# Designing a minibinder against a Clostridioides difficile TOBE domain-containing protein

The target is a TOBE domain-containing protein from Clostridioides difficile, possibly a single domain of it.

Target sequence: AITMADKIAILNGGDIMQIGTPEEIYQNPQNLFTAQFIGDTYCFDNGDSILTVRPEYVQIEKSTKENYQGIISNIEFRGNLLRVEIKDKLNENFIISDVSIKEWVNLNLVEGDLVKISIDEKYYLKYPKVKGA

Starting binder sequence: SFKDELARRAKEQGVMVMVVSEKDGHWTADVAKANFDGVTDDDLKSTRKAALKLKPSTELILDKRMKKNGNLLIPFEILPN

Predicted starting complex, target first:
Amino acid sequence: AITMADKIAILNGGDIMQIGTPEEIYQNPQNLFTAQFIGDTYCFDNGDSILTVRPEYVQIEKSTKENYQGIISNIEFRGNLLRVEIKDKLNENFIISDVSIKEWVNLNLVEGDLVKISIDEKYYLKYPKVKGA
Amino acid sequence: SFKDELARRAKEQGVMVMVVSEKDGHWTADVAKANFDGVTDDDLKSTRKAALKLKPSTELILDKRMKKNGNLLIPFEILPN
């Protein structure tokens, strides 16, 4: 029972998507709907599953025309960090990387630069695909 | 706060978020949704189901009297059993 702490229920279309403390919901979303609802997360289909990763775990570095995976299309200052939008090589998707100000200085990047994108697989959250989707 | 951010996103996306709180032996639920006219019977049903999952021995009385700042407030009191 809840006695001294708040619980949050995320409800969609008559279904309970997740119940938990704020920390439980933020740290461990139980399904894709909840993961997408609670934050600006990058989602992609790996064929078998939908994977998500939060922007703070998307690493970028300057790359070459031979090796790049995306092009910086926008840089937004958000106070304690920069939100970097990257168009993938096919110019079909946006990938978001949140970079601390300190790290940004060391990366020597500007809008229009070619980048390589690195994500440690341990930071992926994995969800089954929804039928008919 | 994180709860305030979720309430904002709920309004933007048509998602319903319920925050359940306890004070002095009474339980209330604050529910955020896109707009007042968009609350359905399914929304109320899911709210009851969520409250029961949090405290299964609970009787729920939904009171639709409260509206506040574009949020639908569905105060209910979980009666002691």

Every structure and binding outcome here is a computer prediction, and none is a measurement.

## Lys3Arg

What happens when one positive side chain replaces another in the binder's first helix?

Prediction: Binding is unchanged, and the starting design remains the incumbent. Arginine keeps the charge and offers more hydrogen-bond donors, but neither version settles convincingly on the target, so there are no reliable contacts to compare.

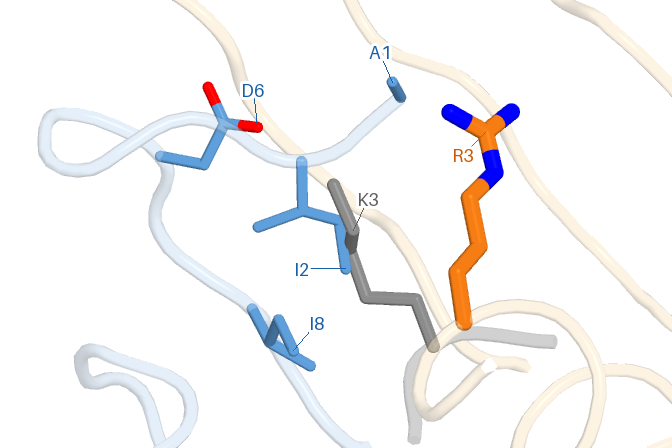
Lys3Arg near target Ala1, Ile2, Asp6 and Ile8, with the old side chain in gray, the new one in orange and target residues in blue. The close-ups each come from a single predicted structure, whose polar contacts are dashed; the text follows the consensus of the predictions, so the two can differ.

## Ala10Met + Glu22Thr + Trp27Leu

How does the binder respond to simultaneous substitutions in its first helix, first strand and second strand?

Prediction: The mutant underperforms in silico and is dropped. It enlarges position 10, removes a charge at 22 and loses an aromatic ring at 27. The binding mode is uncertain before and after, and the decline cannot be assigned to any one substitution.

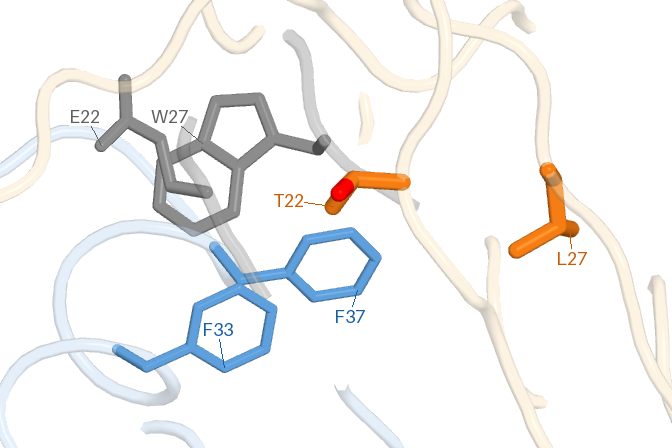
Glu22Thr and Trp27Leu with target Phe33 and Phe37, the old binder overlaid on the new pose.

## Arg9Ala

What if a long, charged side chain in the first helix shrinks to a methyl group?

Prediction: The substitution is predicted to be harmless, but brings no gain and is not kept. Both designs lack a dependable placement, so this says little about what arginine could do in a formed interface.

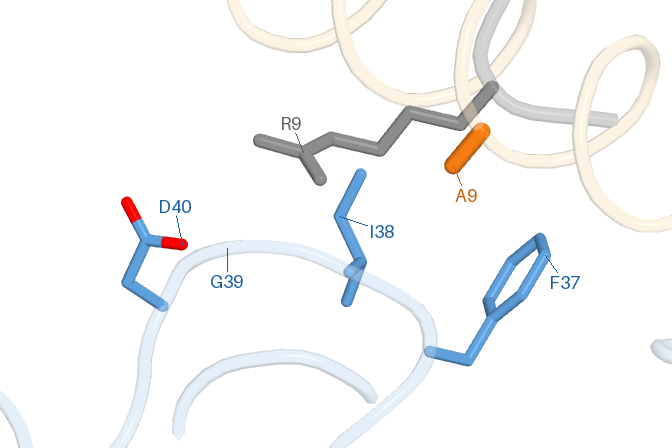
Arg9Ala beside target Phe37, Ile38, Gly39 and Asp40.

## Val15Ile

Does an extra carbon in the first strand make a difference?

Prediction: The mutant comes out about level, and Val15 stays. Both residues are hydrophobic and beta-branched, which suits a strand, and neither gives a well-defined complex.

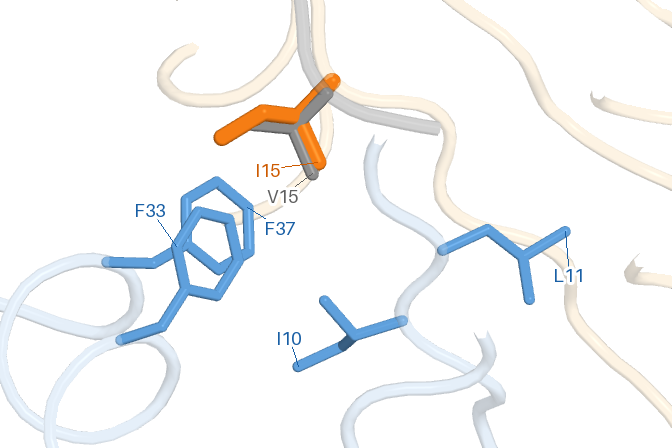
Val15Ile near target Ile10, Leu11, Phe33 and Phe37.

## Thr47Ile

What follows when a threonine in the second helix gives way to isoleucine?

Prediction: Binding is greatly improved, and this mutant becomes the incumbent. A credible complex now appears. In the binder's first helix, Phe2 rests against target Pro22, Ile25, Tyr26 and Ile38, while binder Lys3 forms a salt bridge with target Asp6. In the first strand, binder Val15 meets target Phe33 and Phe37.

Ile47 itself makes no consistent contact with the target, so direct packing does not explain the gain. Replacing a hydroxyl with hydrocarbon may instead stabilize the helix or its fit against the rest of the binder.

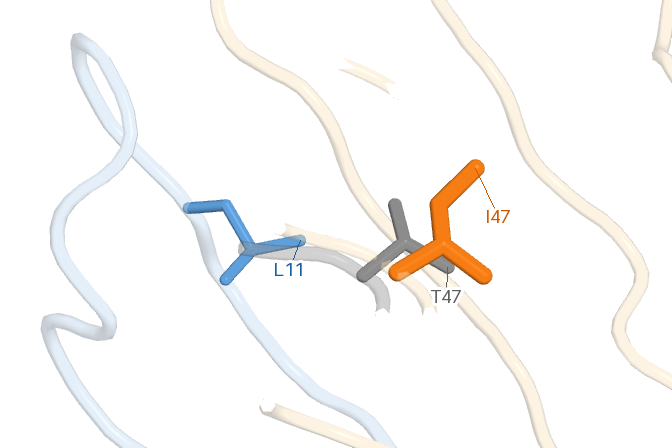
Thr47Ile shown with target Leu11.

## Phe2Trp + Ser21Ile + Ala50Gly

How does the design fare with a larger ring in the first helix, a hydrophobe in the first strand and a glycine in the second helix?

Prediction: It comes out far behind and is discarded. Previously, binder Phe2 lay against the hydrophobic patch around target Pro22, binder Ser21 grazed target Asp6, and binder Ala50 met target Ile16. Now the complex is no longer well defined. Tryptophan may crowd the patch, isoleucine is a poor neighbor for a carboxylate, and glycine tends to weaken helices, but these possibilities cannot be separated.

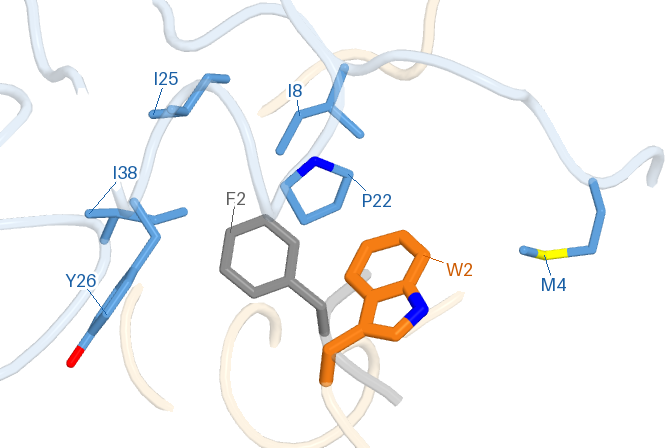
Phe2Trp among target Met4, Ile8, Pro22, Ile25, Tyr26 and Ile38.

## Gln13Trp

What does a large aromatic side chain do at position 13 of the first helix?

Prediction: Binding is essentially unchanged, so the incumbent stands. Glutamine touches only target Phe37, whereas tryptophan also covers target Phe33 and Gln36. Binder Arg9 gains a hydrogen bond to the backbone of target Gln36, and binder Ser21 gains one to target Asp6.

Meanwhile, binder Phe2 lets go of target Ile25 and Tyr26, and the Lys3 salt bridge disappears. The gains and losses appear to cancel.

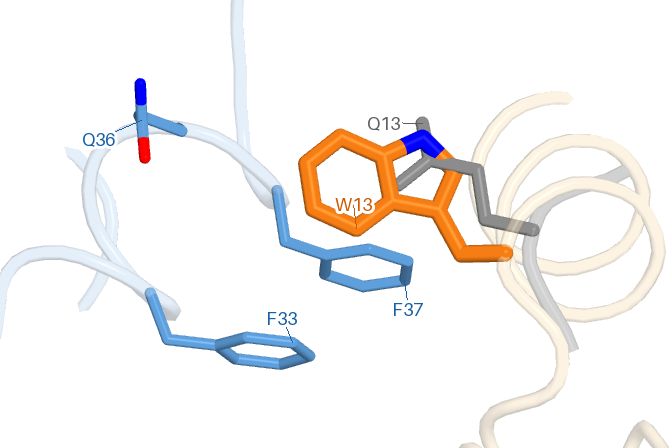
Gln13Trp against target Phe33, Gln36 and Phe37.

## Val15Ala

What is the effect of trimming this strand valine to alanine?

Prediction: The substitution is expected to hurt, and it is set aside. Valine spans target Phe33 and Phe37, but alanine reaches only Phe37, and the binder shifts. Binder Phe2 exchanges target Ile25 and Tyr26 for Met4, and binder Lys3 trades its salt bridge for contact with target Ile2. Binder Arg9 gains a hydrogen bond to the backbone of target Gln36. In this sequence, thinner coverage of the two target rings may be the cost.

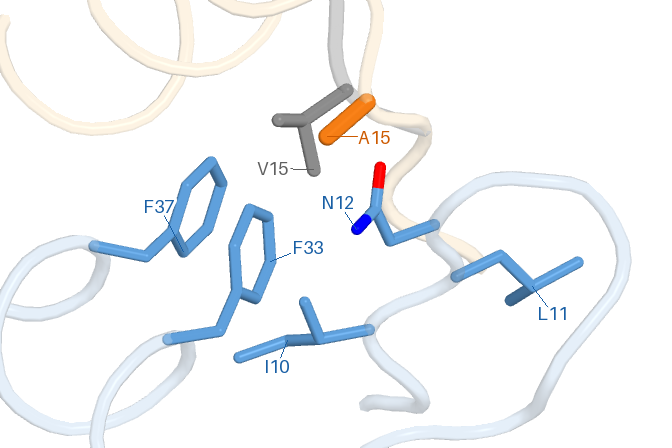
Val15Ala near target Ile10, Leu11, Asn12, Phe33 and Phe37.

## Phe2Tyr

Does adding a hydroxyl to the ring at the start of the first helix matter?

Prediction: The mutant performs about as well as the incumbent in silico and is not adopted. Of phenylalanine's target partners, tyrosine keeps only Pro22, and binder Lys3 loses target Asp6, Ile8 and Pro22. In possible compensation, binder Ala10 settles against target Phe37 and binder Ser21 hydrogen-bonds to target Asp6.

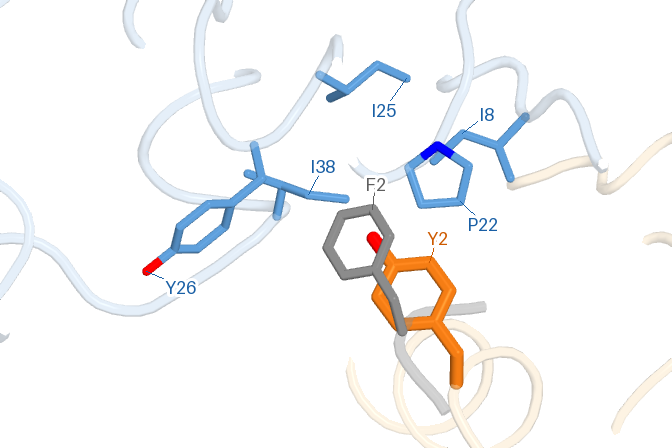
Phe2Tyr with target Ile8, Pro22, Ile25, Tyr26 and Ile38.

## Ala10Leu

What happens when a small hydrophobe in the first helix becomes a larger one?

Prediction: Binding is sharply reduced, and Ala10 stays. Alanine only brushes target Phe37, which might suggest room to grow, yet with leucine the binder has no reliable placement. The likely reason is too little space, either against that ring or within the binder. A light contact need not mean an empty pocket.

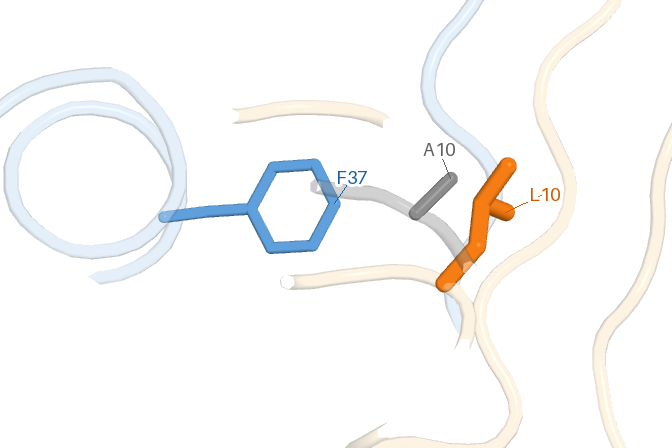
Ala10Leu beside target Phe37.

## Arg48Ile

How does the second helix take the exchange of an arginine for isoleucine?

Prediction: The substitution is predicted to be helpful, and it joins Thr47Ile in the new incumbent. Neither residue at position 48 touches the target consistently. However, neighboring Ile47 now packs against target Leu11, while binder Lys3 loses target Ile8 and Pro22 and binder Met18 loses its packing with target Ala9. The benefit looks indirect, perhaps from a reseating of the helix that brings two aliphatic side chains together.

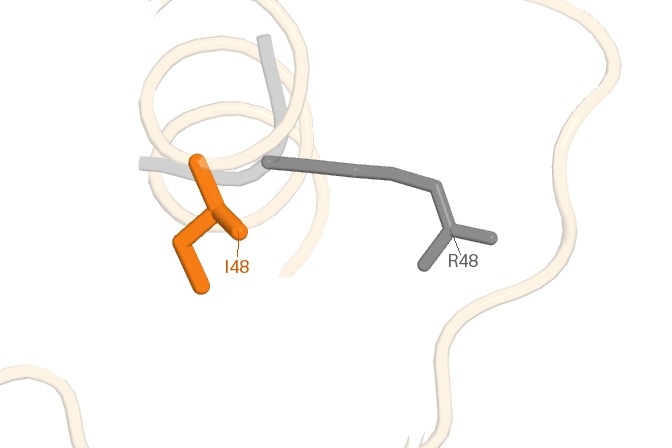
Arg48Ile with the old binder overlaid on the new pose and no target residue close enough to draw.

## Phe2Leu + Ala10Gly + Val20His

What comes of two smaller residues in the first helix together with a histidine in the first strand?

Prediction: The mutant underperforms badly in silico and is rejected. The binder shifts, with Leu2 no longer holding the patch around target Pro22 and Gly10 losing alanine's light touch on target Phe37. Binder Leu6 also leaves target Phe37 and Ile38.

Binder Val20 had a backbone hydrogen bond with target Lys7, whereas His20 lies against target Ala5 instead. Helix packing and strand pairing both suffer, and no single substitution can be blamed.

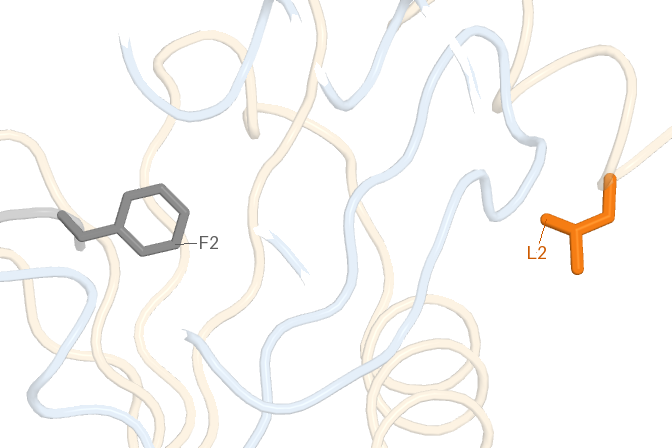
Phe2Leu with the old binder overlaid on the new pose and no target residue near enough to show.

## Val15Tyr

What does an aromatic ring do at this strand position?

Prediction: The substitution is expected neither to help nor to hurt, and valine is retained. Tyrosine keeps target Phe33 and Phe37 and extends to Asn12. Binder Lys3 regains target Ile8 and Pro22, but binder Gln13 loses target Phe37. The ring seems to fit, redistributing contacts without a net benefit.

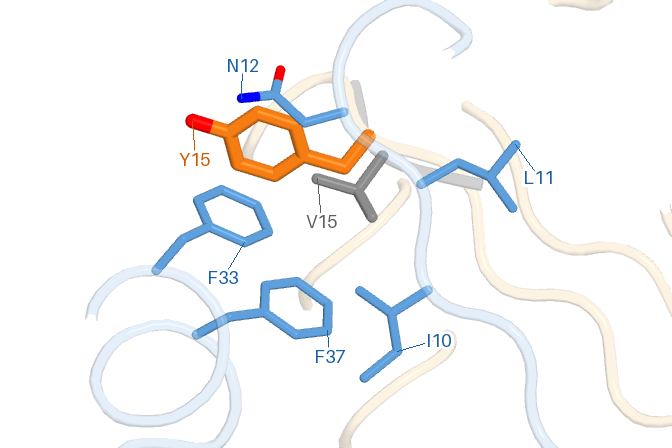
Val15Tyr near target Ile10, Leu11, Asn12, Phe33 and Phe37.

## Asp4Phe + Arg9Trp + Val15Tyr

And if the same tyrosine comes with two more aromatics in the first helix?

Prediction: Binding is reduced, and the incumbent stays. Position 4 makes no lasting target contact as either residue. Binder Arg9 lay along target Phe37 and Ile38, whereas Trp9 meets Phe33 and Phe37. Tyr15 touches target Asn12 and Phe33 but lacks valine's contact with Phe37. Binder Gln13 and Val17 also lose target Phe37, and binder Leu6 loses target Ile38.

Since Val15Tyr alone is neutral, the other substitutions or the combination are the likely cause, perhaps through crowding around target Phe37.

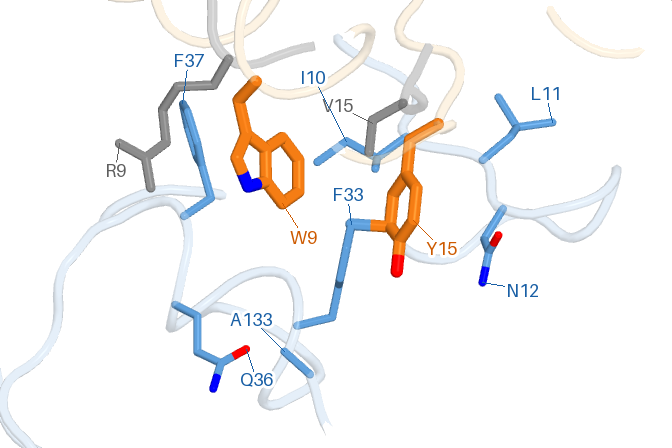
Val15Tyr and Arg9Trp with target residues including Asn12, Phe33, Gln36 and Phe37.

## Phe2Tyr + Gln13Trp + Val15Ala

How do these three substitutions in the first helix and strand behave together?

Prediction: The mutant comes out ahead and becomes the incumbent. Tyr2 leaves target Pro22, Ile25 and Tyr26, keeps Ile38, adds Ile2 and hydrogen-bonds to the backbone of Ile38. Trp13 extends glutamine's contact with target Phe37 to Phe33 and Gln36, while Ala15 retains only Phe33. Binder Arg9 gains target Gly39 and binder Ala10 packs against target Phe37, although binder Leu6 loses target Ile8.

Singly, two of these substitutions were neutral and Val15Ala was harmful in the prediction. Alanine may leave room for tryptophan, which then covers the rings that valine spanned. The single mutants lacked Arg48Ile, however, so that background may matter too.

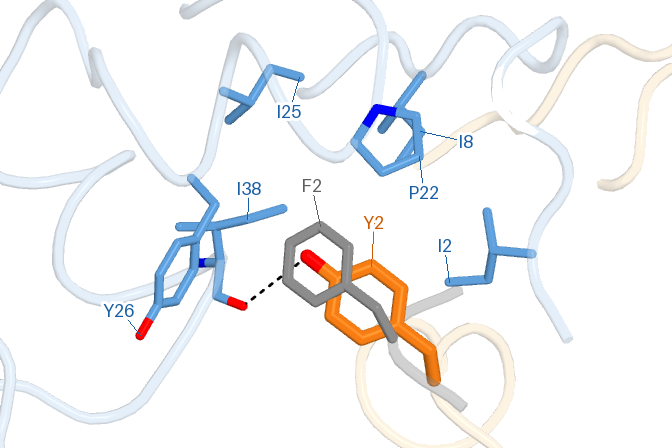
Phe2Tyr among target Ile2, Ile8, Pro22, Ile25, Tyr26 and Ile38.

## Val20Asn

What if this valine in the first strand becomes a polar residue of similar size?

Prediction: The substitution is predicted to be very harmful and is not kept. The backbone hydrogen bond between binder Val20 and target Lys7 is lost, and the binder sits differently, with Asn20 only skimming target Ala5 and Asp6. A side chain can evidently matter even where the contact runs through the backbone. Valine probably supports the strand's shape or packing better than asparagine does, and the earlier histidine mutant loses the same bond.

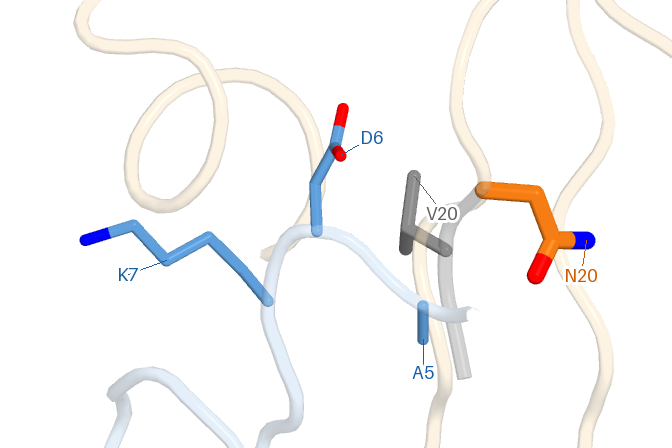
Val20Asn near target Ala5, Asp6 and Lys7.

## What the target wants from a binder

The best design overall carries Phe2Tyr + Gln13Trp + Val15Ala + Thr47Ile + Arg48Ile. Its predicted binding is far better than that of the start, and its interface is modelled with confidence.

Final binder sequence: SYKDELARRAKEWGAMVMVVSEKDGHWTADVAKANFDGVTDDDLKSIIKAALKLKPSTELILDKRMKKNGNLLIPFEILPN

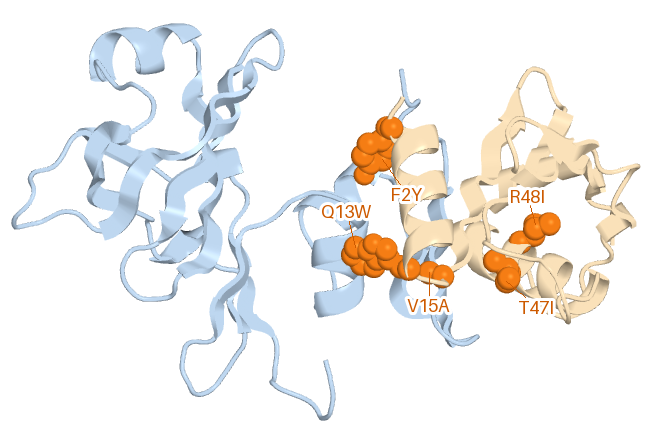
The whole final complex, with the target in pale blue, the binder in pale orange and side chains that differ from the start as orange spheres.

The predictions favor a binder strand paired with the target's own. Binder Met16, Met18 and Val20 form backbone hydrogen bonds with target Leu11, Ala9 and Lys7, respectively, and position 20 does best with hydrophobic, strand-forming valine.

They also favor closely fitted hydrophobic coverage of target Phe33, Phe37 and Ile38, supplied by binder Leu6, a small Ala10, Val17 and a large Trp13 paired with a small Ala15. Position 2 suits phenylalanine or, in the final combination, tyrosine. Polar contacts border this surface: binder Lys3 forms a salt bridge with target Asp6, while binder Arg9 forms one with target Asp40 and hydrogen-bonds to the backbone of target Gln36 and Phe37. In the second helix, isoleucine is favored at both 47 and 48, though only Ile47 reaches the target, at Leu11.

The predictions argue against leucine at binder position 10, asparagine at 20 and alanine at 15 on its own. More tentatively, because the evidence comes from combined substitutions, they discourage tryptophan or leucine at 2, glycine at 10 or 50, histidine at 20 and piling extra aromatic rings around target Phe37.